A nanobody against a bacterial MbtH family protein

The target, an MbtH family protein, had this sequence: MTLKGTQYKVVINHEEQYSIIPVDGRITLGWREVGKVGTQADCLKYIEEVWTDMKPSDRDRILLSIRGK

The binder, a 125-residue nanobody, started as: QVQLVETGGGLVQAGGSLRLSCAASGRTTGLNAMAWFRQAPGTEREFVALIYRGGSINYADSVKGRFVISRDNDKNMAYLQMNSLKSEDTAIYYCGAAPPGLVLLPGYLDIGLYWGQGTQVTVSS

Folding the sequences together gives this model.
């Protein structure tokens, strides 16, 4: 018997935080798909590869500091 | 990979207390959340409590006011203090951990977690 793994998708919000939901799951307000679909392990590996600890607001603050010189 | 080991389970009388511990080992840098779930025989695993690295906490309604979750980020430990125990709290308790970057959404709190093997809690009347 061949079993298909349940399929999940990666979603992201505007603070660049990630989550994983079932592929047919309802997307919470403020989140959007990134286009990654797969098993939970596939989605976790994707997040591990793309995750950064630097928030957009930190990037903007650094840019403003440079400009103020 | 992250390995999780739960300890502190056992037999306790109704109205009593237990403290569960969860030790994370392996690639534990920056675990974004640690959580407790439980599963009674014949039921699906249910959410109990969640604590993020930054200290934000969520509880299931059934345990609010009775259970307290905490964590020690330096030791990669999570704890569940269970007070005023009831027979309905009897279950296998599982520790879960979210990797860096993963936020758990309502309705999907159990997706994307690393899991422990569980520890039995039995509350007798």
């Amino acid at each position: 018997m061949t079993l298909k793994g349940t399929q999940y998708k990666v979603v992201i919000n505007h603070e660049e935080q990630y989550s994983i939901i079932p592929v047919d799951g309802r997307i919470t307000l403020g989140w959007r798909e990134v286009g990654k679909v797969g098993t939970q392990a596939d989605c976790l590996k994707y997040i591990e590869e793309v995750w950064t600890d630097m928030k957009p607001s930190d990037r903007d603050r650094i840019l403003l500091s440079i400009r103020g010189k | 990979q992250v390995q999780l080991v739960e300890t502190g389970g056992g037999l306790v009388q109704a109205g009593g207390s237990l403290r569960l511990s969860c030790a994370a080992s392996g690639r534990t840098t920056g675990l974004n959340a640690m959580a407790w779930f439980r599963q009674a025989p014949g039921t699906e695993r249910e959410f109990v409590a969640l604590i993020y690295r930054g200290g934000s906490i969520n509880y299931a309604d059934s345990v609010k006011g009775r259970f307290v979750i905490s964590r020690d980020n330096d030791k990669n430990m999570a704890y569940l203090q269970m007070n005023s125990l009831k027979s309905e709290d009897t279950a296998i308790y599982y520790c879960g951990a979210a990797p860096p970057g993963l936020v758990l959404l309502p309705g999907y709190l159990d997706i994307g977690l690393y899991w422990g093997q569980g520890t039995q809690v039995t509350v007798s009347s």

The site combined the target's strand residues Tyr8 and Gln17 to Pro22, loop residues including Arg26 and Trp31, and helical residues from Gln40 onward. Numbering is sequential along each chain and follows no antibody scheme. All the structures and outcomes here were computed, and none was checked by experiment.

The nanobody initially bound mostly through CDR3. Its Gly101 and Val103 formed backbone hydrogen bonds with the target's Tyr18, while Leu102, Leu105, Tyr108 and Ile111 packed along the same strand. In CDR1, Arg27 formed a salt bridge with the target's Glu48. Each candidate was built from, and compared with, the best design so far, the incumbent.

The first candidate, P100S with L102F, amounted to a large downgrade in predicted binding. Pro100 had rested on the target's Trp51, and Leu102 on its Ser19 and Ile20. With a polar serine and a bulkier phenylalanine there, no reliable complex emerged, and neither replacement could be singled out.

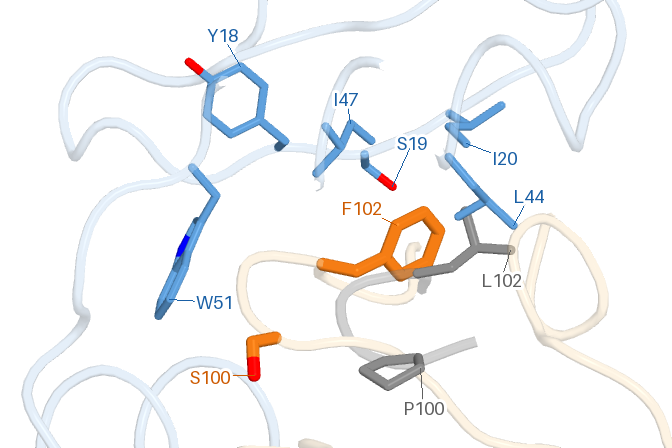
L102F and P100S near the target's Ile20 and Trp51, with old side chains gray, new ones orange and target residues blue. Here and below, any dashes link polar atoms that lie close in one sampled model; only those that persist from model to model count as bonds in the text.

The V103A and Y108S variant was expected to bind far less tightly than the incumbent. Val103 had packed against the target's Gln17 and Trp31, while Tyr108 covered its Ile21 and Pro22 and hydrogen-bonded to its Arg26 backbone. Both side chains shrank, and the binder could no longer be placed with confidence, perhaps for want of buried surface.

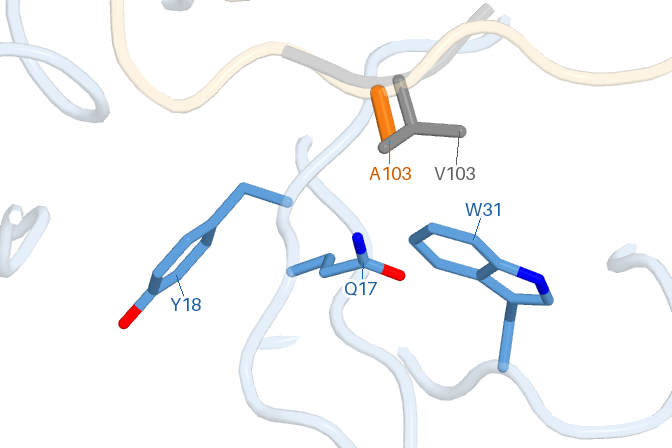
V103A beside the target's Gln17, Tyr18 and Trp31.

When P100V and L105T were made together, modelled binding dropped sharply. Valine replaced the proline at the target's Trp51, and threonine replaced the leucine lying on its Ser19 and Trp31. No dependable pose remained, though a shorter, more polar residue would plausibly cover a tryptophan less well.

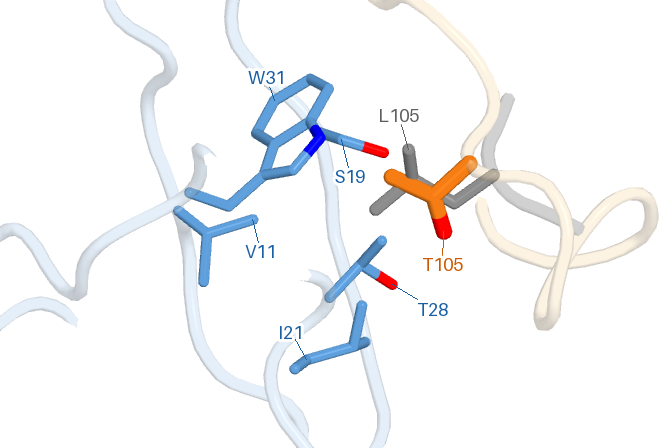
L105T near the target's Ser19, Ile21 and Trp31.

With P100S and G101V, the binder's predicted hold loosened. Ser100 gave up proline's contact with the target's Trp51. Val101 packed against the target's Ile47, Glu48 and Trp51, but lacked glycine's backbone bond to Tyr18. The new packing apparently did not cover the losses.

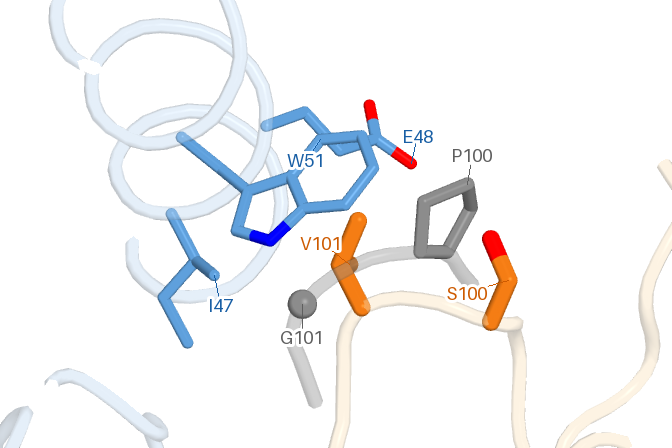
G101V and P100S with the target's Ile47, Glu48 and Trp51.

Y108M with G112W left the computed hold much looser, with no trustworthy pose. Methionine lacked the ring and hydroxyl that Tyr108 had offered the target's Ile21, Pro22 and Arg26. Gly112 had hydrogen-bonded through its backbone to the target's Gln40, a close approach that tryptophan may have obstructed.

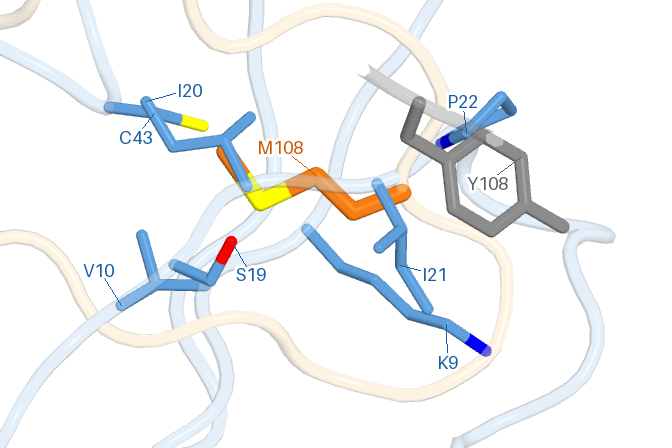
Y108M, overlaid on the earlier design's pose, near the target's Ile20, Ile21 and Pro22.

P100A with V103A came out as an upgrade to predicted binding. Ala100 still packed on the target's Trp51. Ala103 kept the backbone bonds to the target's Tyr18 and Ser19 but lost the packing on Gln17 and Trp31, and the binder's Gly101 lost its bond to Tyr18. The contacts did not explain the gain. Tolerance of Ala103 did suggest that Y108S had caused the earlier collapse. Both alanines were carried forward in the new incumbent.

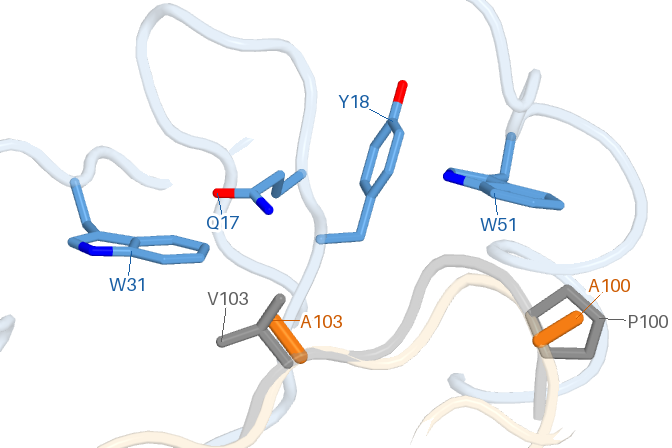
V103A and P100A with the target's Gln17, Tyr18, Trp31 and Trp51.

The I111N and G112F candidate was predicted to bind much more weakly than this incumbent. Ile111 had sat among the target's Tyr8, Ile20, Pro22 and Gln40, largely nonpolar company for an asparagine. Position 112, by the target's Gln40, again received a large ring. Either could have accounted for the absence of a credible pose.

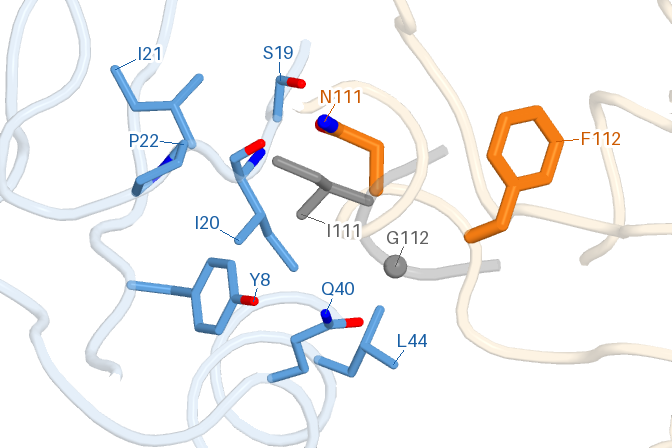
I111N and G112F, overlaid on the earlier design's pose, near the target's Tyr8, Ile20 and Gln40.

On making L102M and I111F, computed binding fell steeply. Met102 kept leucine's contacts with the target's Ser19 and Ile20 and reached Ile47. Phe111 still packed on the target's Tyr8, Ile20 and Pro22, but the pose shifted, and the backbone bond to Gln40 passed from the binder's Gly112 to Phe111. New contacts appeared, including a hydrogen bond from the binder's Tyr114 to the target's Glu48, yet the bulkier ring may have unseated the loop.

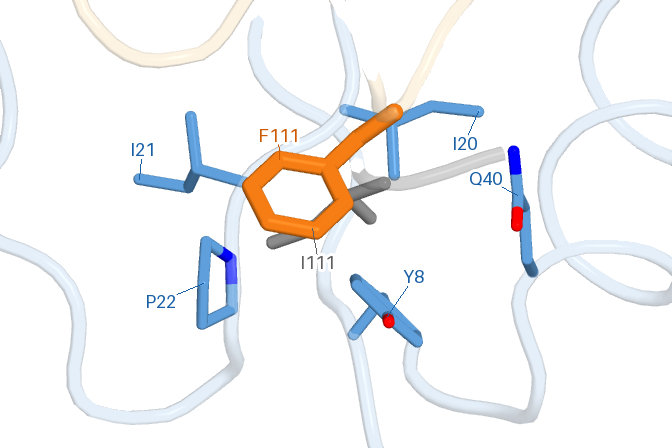
I111F among the target's Tyr8, Ile20, Pro22 and Gln40.

With L105W and I111S, the modelled grip slackened greatly. Trp105 extended leucine's footprint to the target's Val11, Ile21 and Ile27, while Ser111 lost isoleucine's packing on the target's Pro22 and Gln40. Again the pose moved and the backbone bond to Gln40 passed from binder position 112 to 111. The extra aromatic surface apparently could not offset that rearrangement.

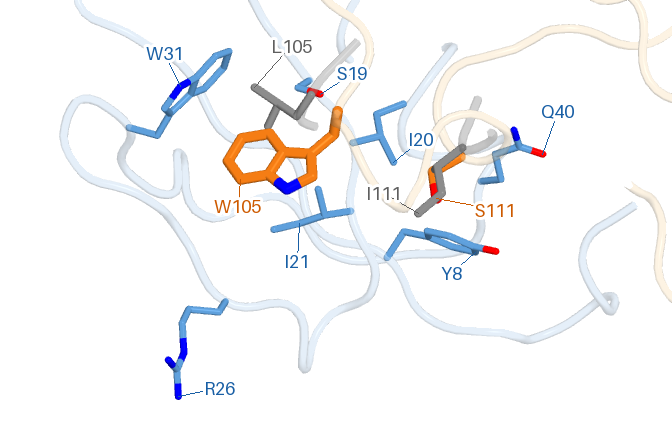
L105W and I111S with the target's Tyr8, Ile20, Ile21 and Trp31.

R53N with G101Q left the predicted hold tighter than the incumbent's. In CDR2, Arg53 had made no lasting contact, whereas Asn53 grazed the target's Arg67, so removing a like charge may have helped. Gln101 packed on the target's Ile47 and Trp51, which glycine had only skimmed. The binder's Asn32 and Tyr52 also gained contacts with the target's Ile66 and Lys69, respectively. The credit could not be divided, and both replacements entered the incumbent.

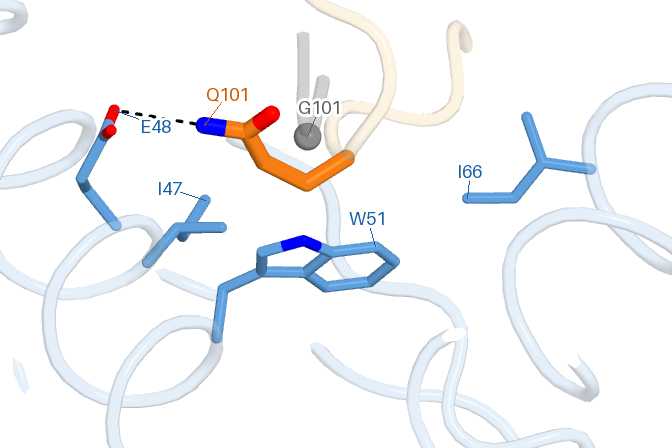
G101Q with the target's Ile47, Glu48, Trp51 and Ile66.

T29D with A103V represented a downgrade in expected binding. The restored Val103 kept alanine's backbone bonds and added packing on the target's Gln17, Trp31 and Ile66. Neither threonine nor aspartate at CDR1 position 29 touched the target consistently, so the contacts offered no reason for the decline.

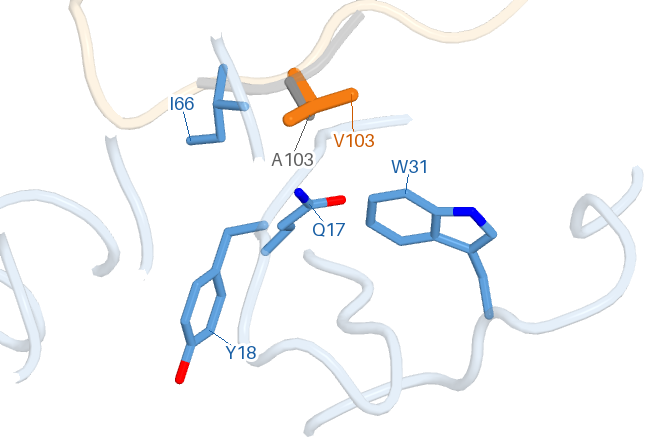
A103V near the target's Gln17, Trp31 and Ile66.

The T29D and A98S variant looked likely, in the model, to bind far less tightly than the incumbent. Neither position had a stable target contact before or after, yet the pose shifted and the binder's Ile111 lost its packing on the target's Gln40. The effect was presumably indirect, and suspicion fell on the aspartate shared with the previous candidate.

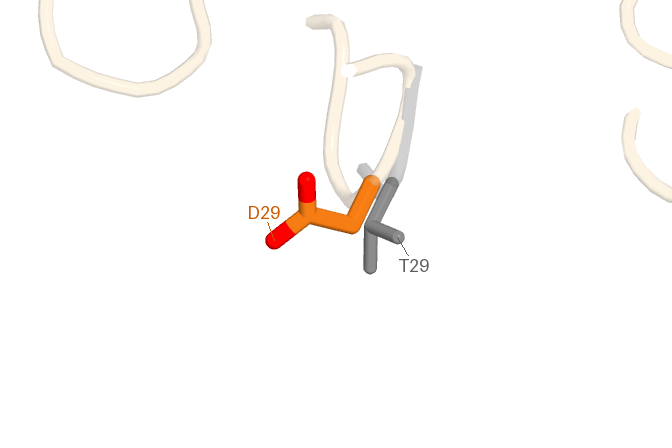
T29D, with the old binder overlaid on the new pose and no target residue near enough to draw.

Once A100F and L104T were introduced, predicted binding plunged and no convincing pose survived. Ala100 had only brushed the target's Leu63 and Ile66, and Leu104 its Ser19 and Lys69. Light contact need not mean spare room: phenylalanine may have been too large, or threonine may have altered the loop's shape.

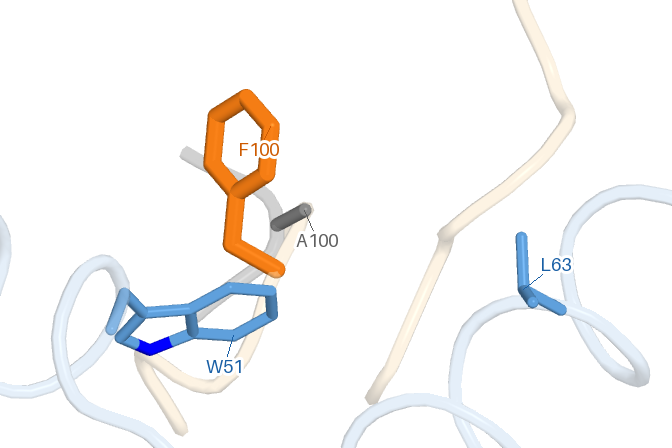
A100F beside the target's Trp51 and Leu63.

With A103S and I111V, the computed hold weakened. Ser103 preserved alanine's backbone bonds to the target's Tyr18 and Ser19. Val111, one carbon short of isoleucine, kept the target's Tyr8 and Ile20 but lost Pro22 and Gln40. That underfilling seemed the likelier cost, although the binder's Leu102 picked up the target's Leu44.

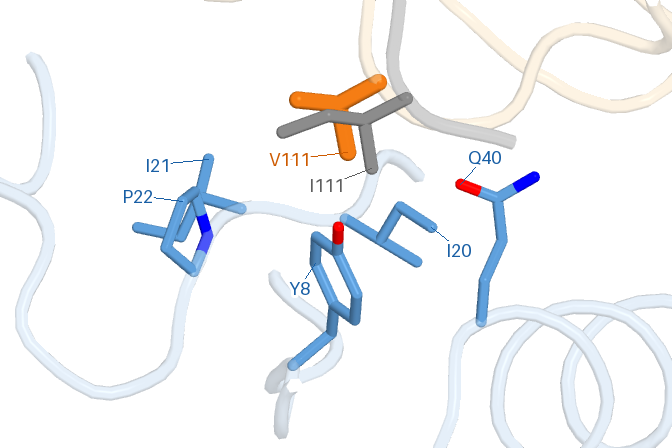
I111V with the target's Tyr8, Ile20, Pro22 and Gln40.

A100P with I111L left the predicted hold about as it was. Pro100 packed on the target's Trp51 and Leu63, more contact than alanine had made, and Leu111 traded the target's Pro22 for Ile21. The binder's Gln101 gained a backbone bond to the target's Tyr18, while its Tyr108 lost the bond to Arg26. Gains and losses seemed to balance, and the incumbent stayed.

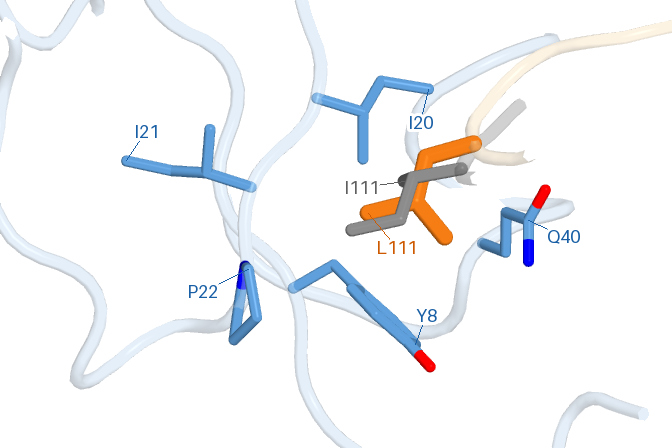
I111L among the target's Tyr8, Ile20, Ile21 and Gln40.

S56P with L102F amounted to a severe downgrade in modelled binding. Pro56, in CDR2, packed on the target's Lys69, which serine had scarcely met. Phe102 added the target's Leu44 and Ile47 to leucine's contacts, while the binder's Tyr108 lost its bond to the target's Arg26. The contacts explained little, but both candidates containing Phe102 had now fared badly, hinting at crowding between the target's strand and helix.

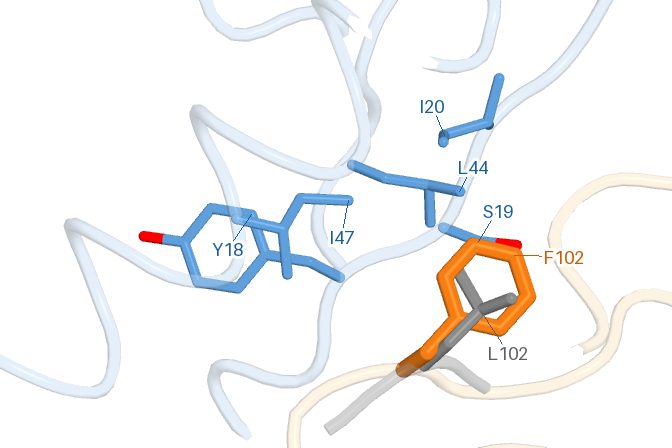
L102F near the target's Ser19, Ile20, Leu44 and Ile47.

The Q101G and L105F candidate was expected to bind much less tightly than the incumbent. Returning to glycine gave up most of the packing on the target's Ile47 and Trp51, and the binder's Asn32 and Tyr52 lost their contacts too. Phe105 reached beyond leucine to the target's Val11 and Ile21, but the binder's Tyr108 lost its bond to the target's Arg26. The result fitted a useful role for Gln101 without isolating it.

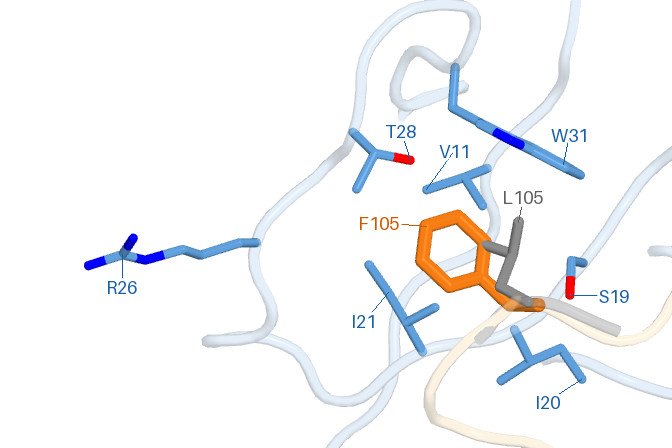
L105F with the target's Val11, Ser19, Ile21 and Trp31.

When L104Y and Y108F were combined, computed binding went down heavily and the pose became unreliable. Phenylalanine kept a ring for the target's Ile21 and Pro22 but had no hydroxyl to offer the Arg26 backbone. Tyrosine added bulk where Leu104 had lightly touched the target's Ser19 and Lys69, so the missing hydroxyl could not be blamed alone.

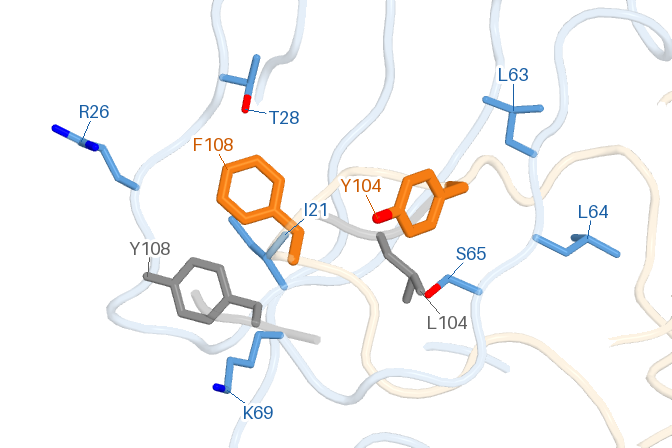
Y108F and L104Y near the target's Ile21, Arg26 and Lys69.

With A98S and A103V, the predicted hold tightened. Ser98, like alanine, made no steady contact, while Val103 regained packing on the target's Gln17 and Trp31 and kept its backbone bonds. The binder's Asn53 and Gly54 engaged the target's Ile66, and its Pro99 met Leu44. Binder Tyr108 lost its bond to the target's Arg26, which was therefore apparently dispensable. Both replacements had done poorly alongside T29D, further implicating the aspartate. This candidate became the incumbent.

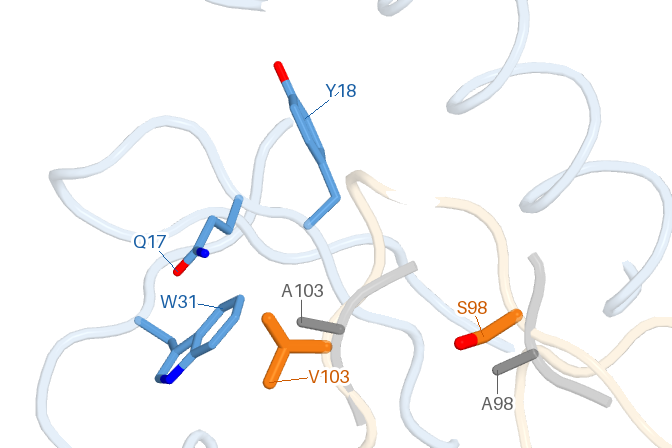
A103V and A98S with the target's Gln17, Tyr18 and Trp31.

That design was the best overall, with a confidently modelled interface and far better predicted binding than the start. It carried R53N, A98S, P100A and G101Q, with position 103 back to valine.

Its sequence was: QVQLVETGGGLVQAGGSLRLSCAASGRTTGLNAMAWFRQAPGTEREFVALIYNGGSINYADSVKGRFVISRDNDKNMAYLQMNSLKSEDTAIYYCGASPAQLVLLPGYLDIGLYWGQGTQVTVSS

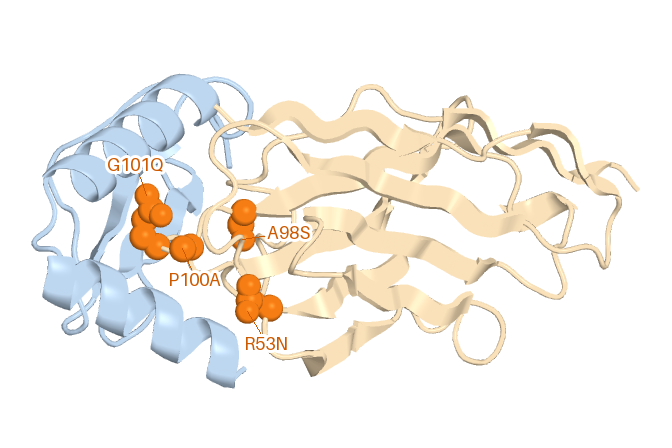
The final complex, with the target pale blue, the binder pale orange and side chains that differ from the start as orange spheres.

For this target, the predictions favor a CDR3 bonded through its backbone at positions 101 and 103 to the target's Tyr18, and at 112 to its Gln40. They favor aliphatic side chains of moderate size along the strand: Leu102 on the target's Ile20, Val103 and Leu105 on its Trp31, and isoleucine, or perhaps leucine, at 111 by its Tyr8 and Ile20. Binder Tyr108 suits the target's Ile21 and Pro22, while alanine or proline at 100 and glutamine at 101 suit its Trp51. Support comes from the binder's Arg27 paired with the target's Glu48, Thr29 on its Leu63, and CDR2 backbone bonds from Gly54 and Ser56 to its Ile66 and Lys69.

Because replacements came in pairs, the warnings are inferences. The predictions argue against aromatic rings at binder positions 100, 102, 104, 105, 111 and 112, smaller or polar residues at 111, giving up Tyr108, and aspartate at 29. Larger side chains often added contacts while predicted binding fell, so a close fit appears to matter more here than added bulk.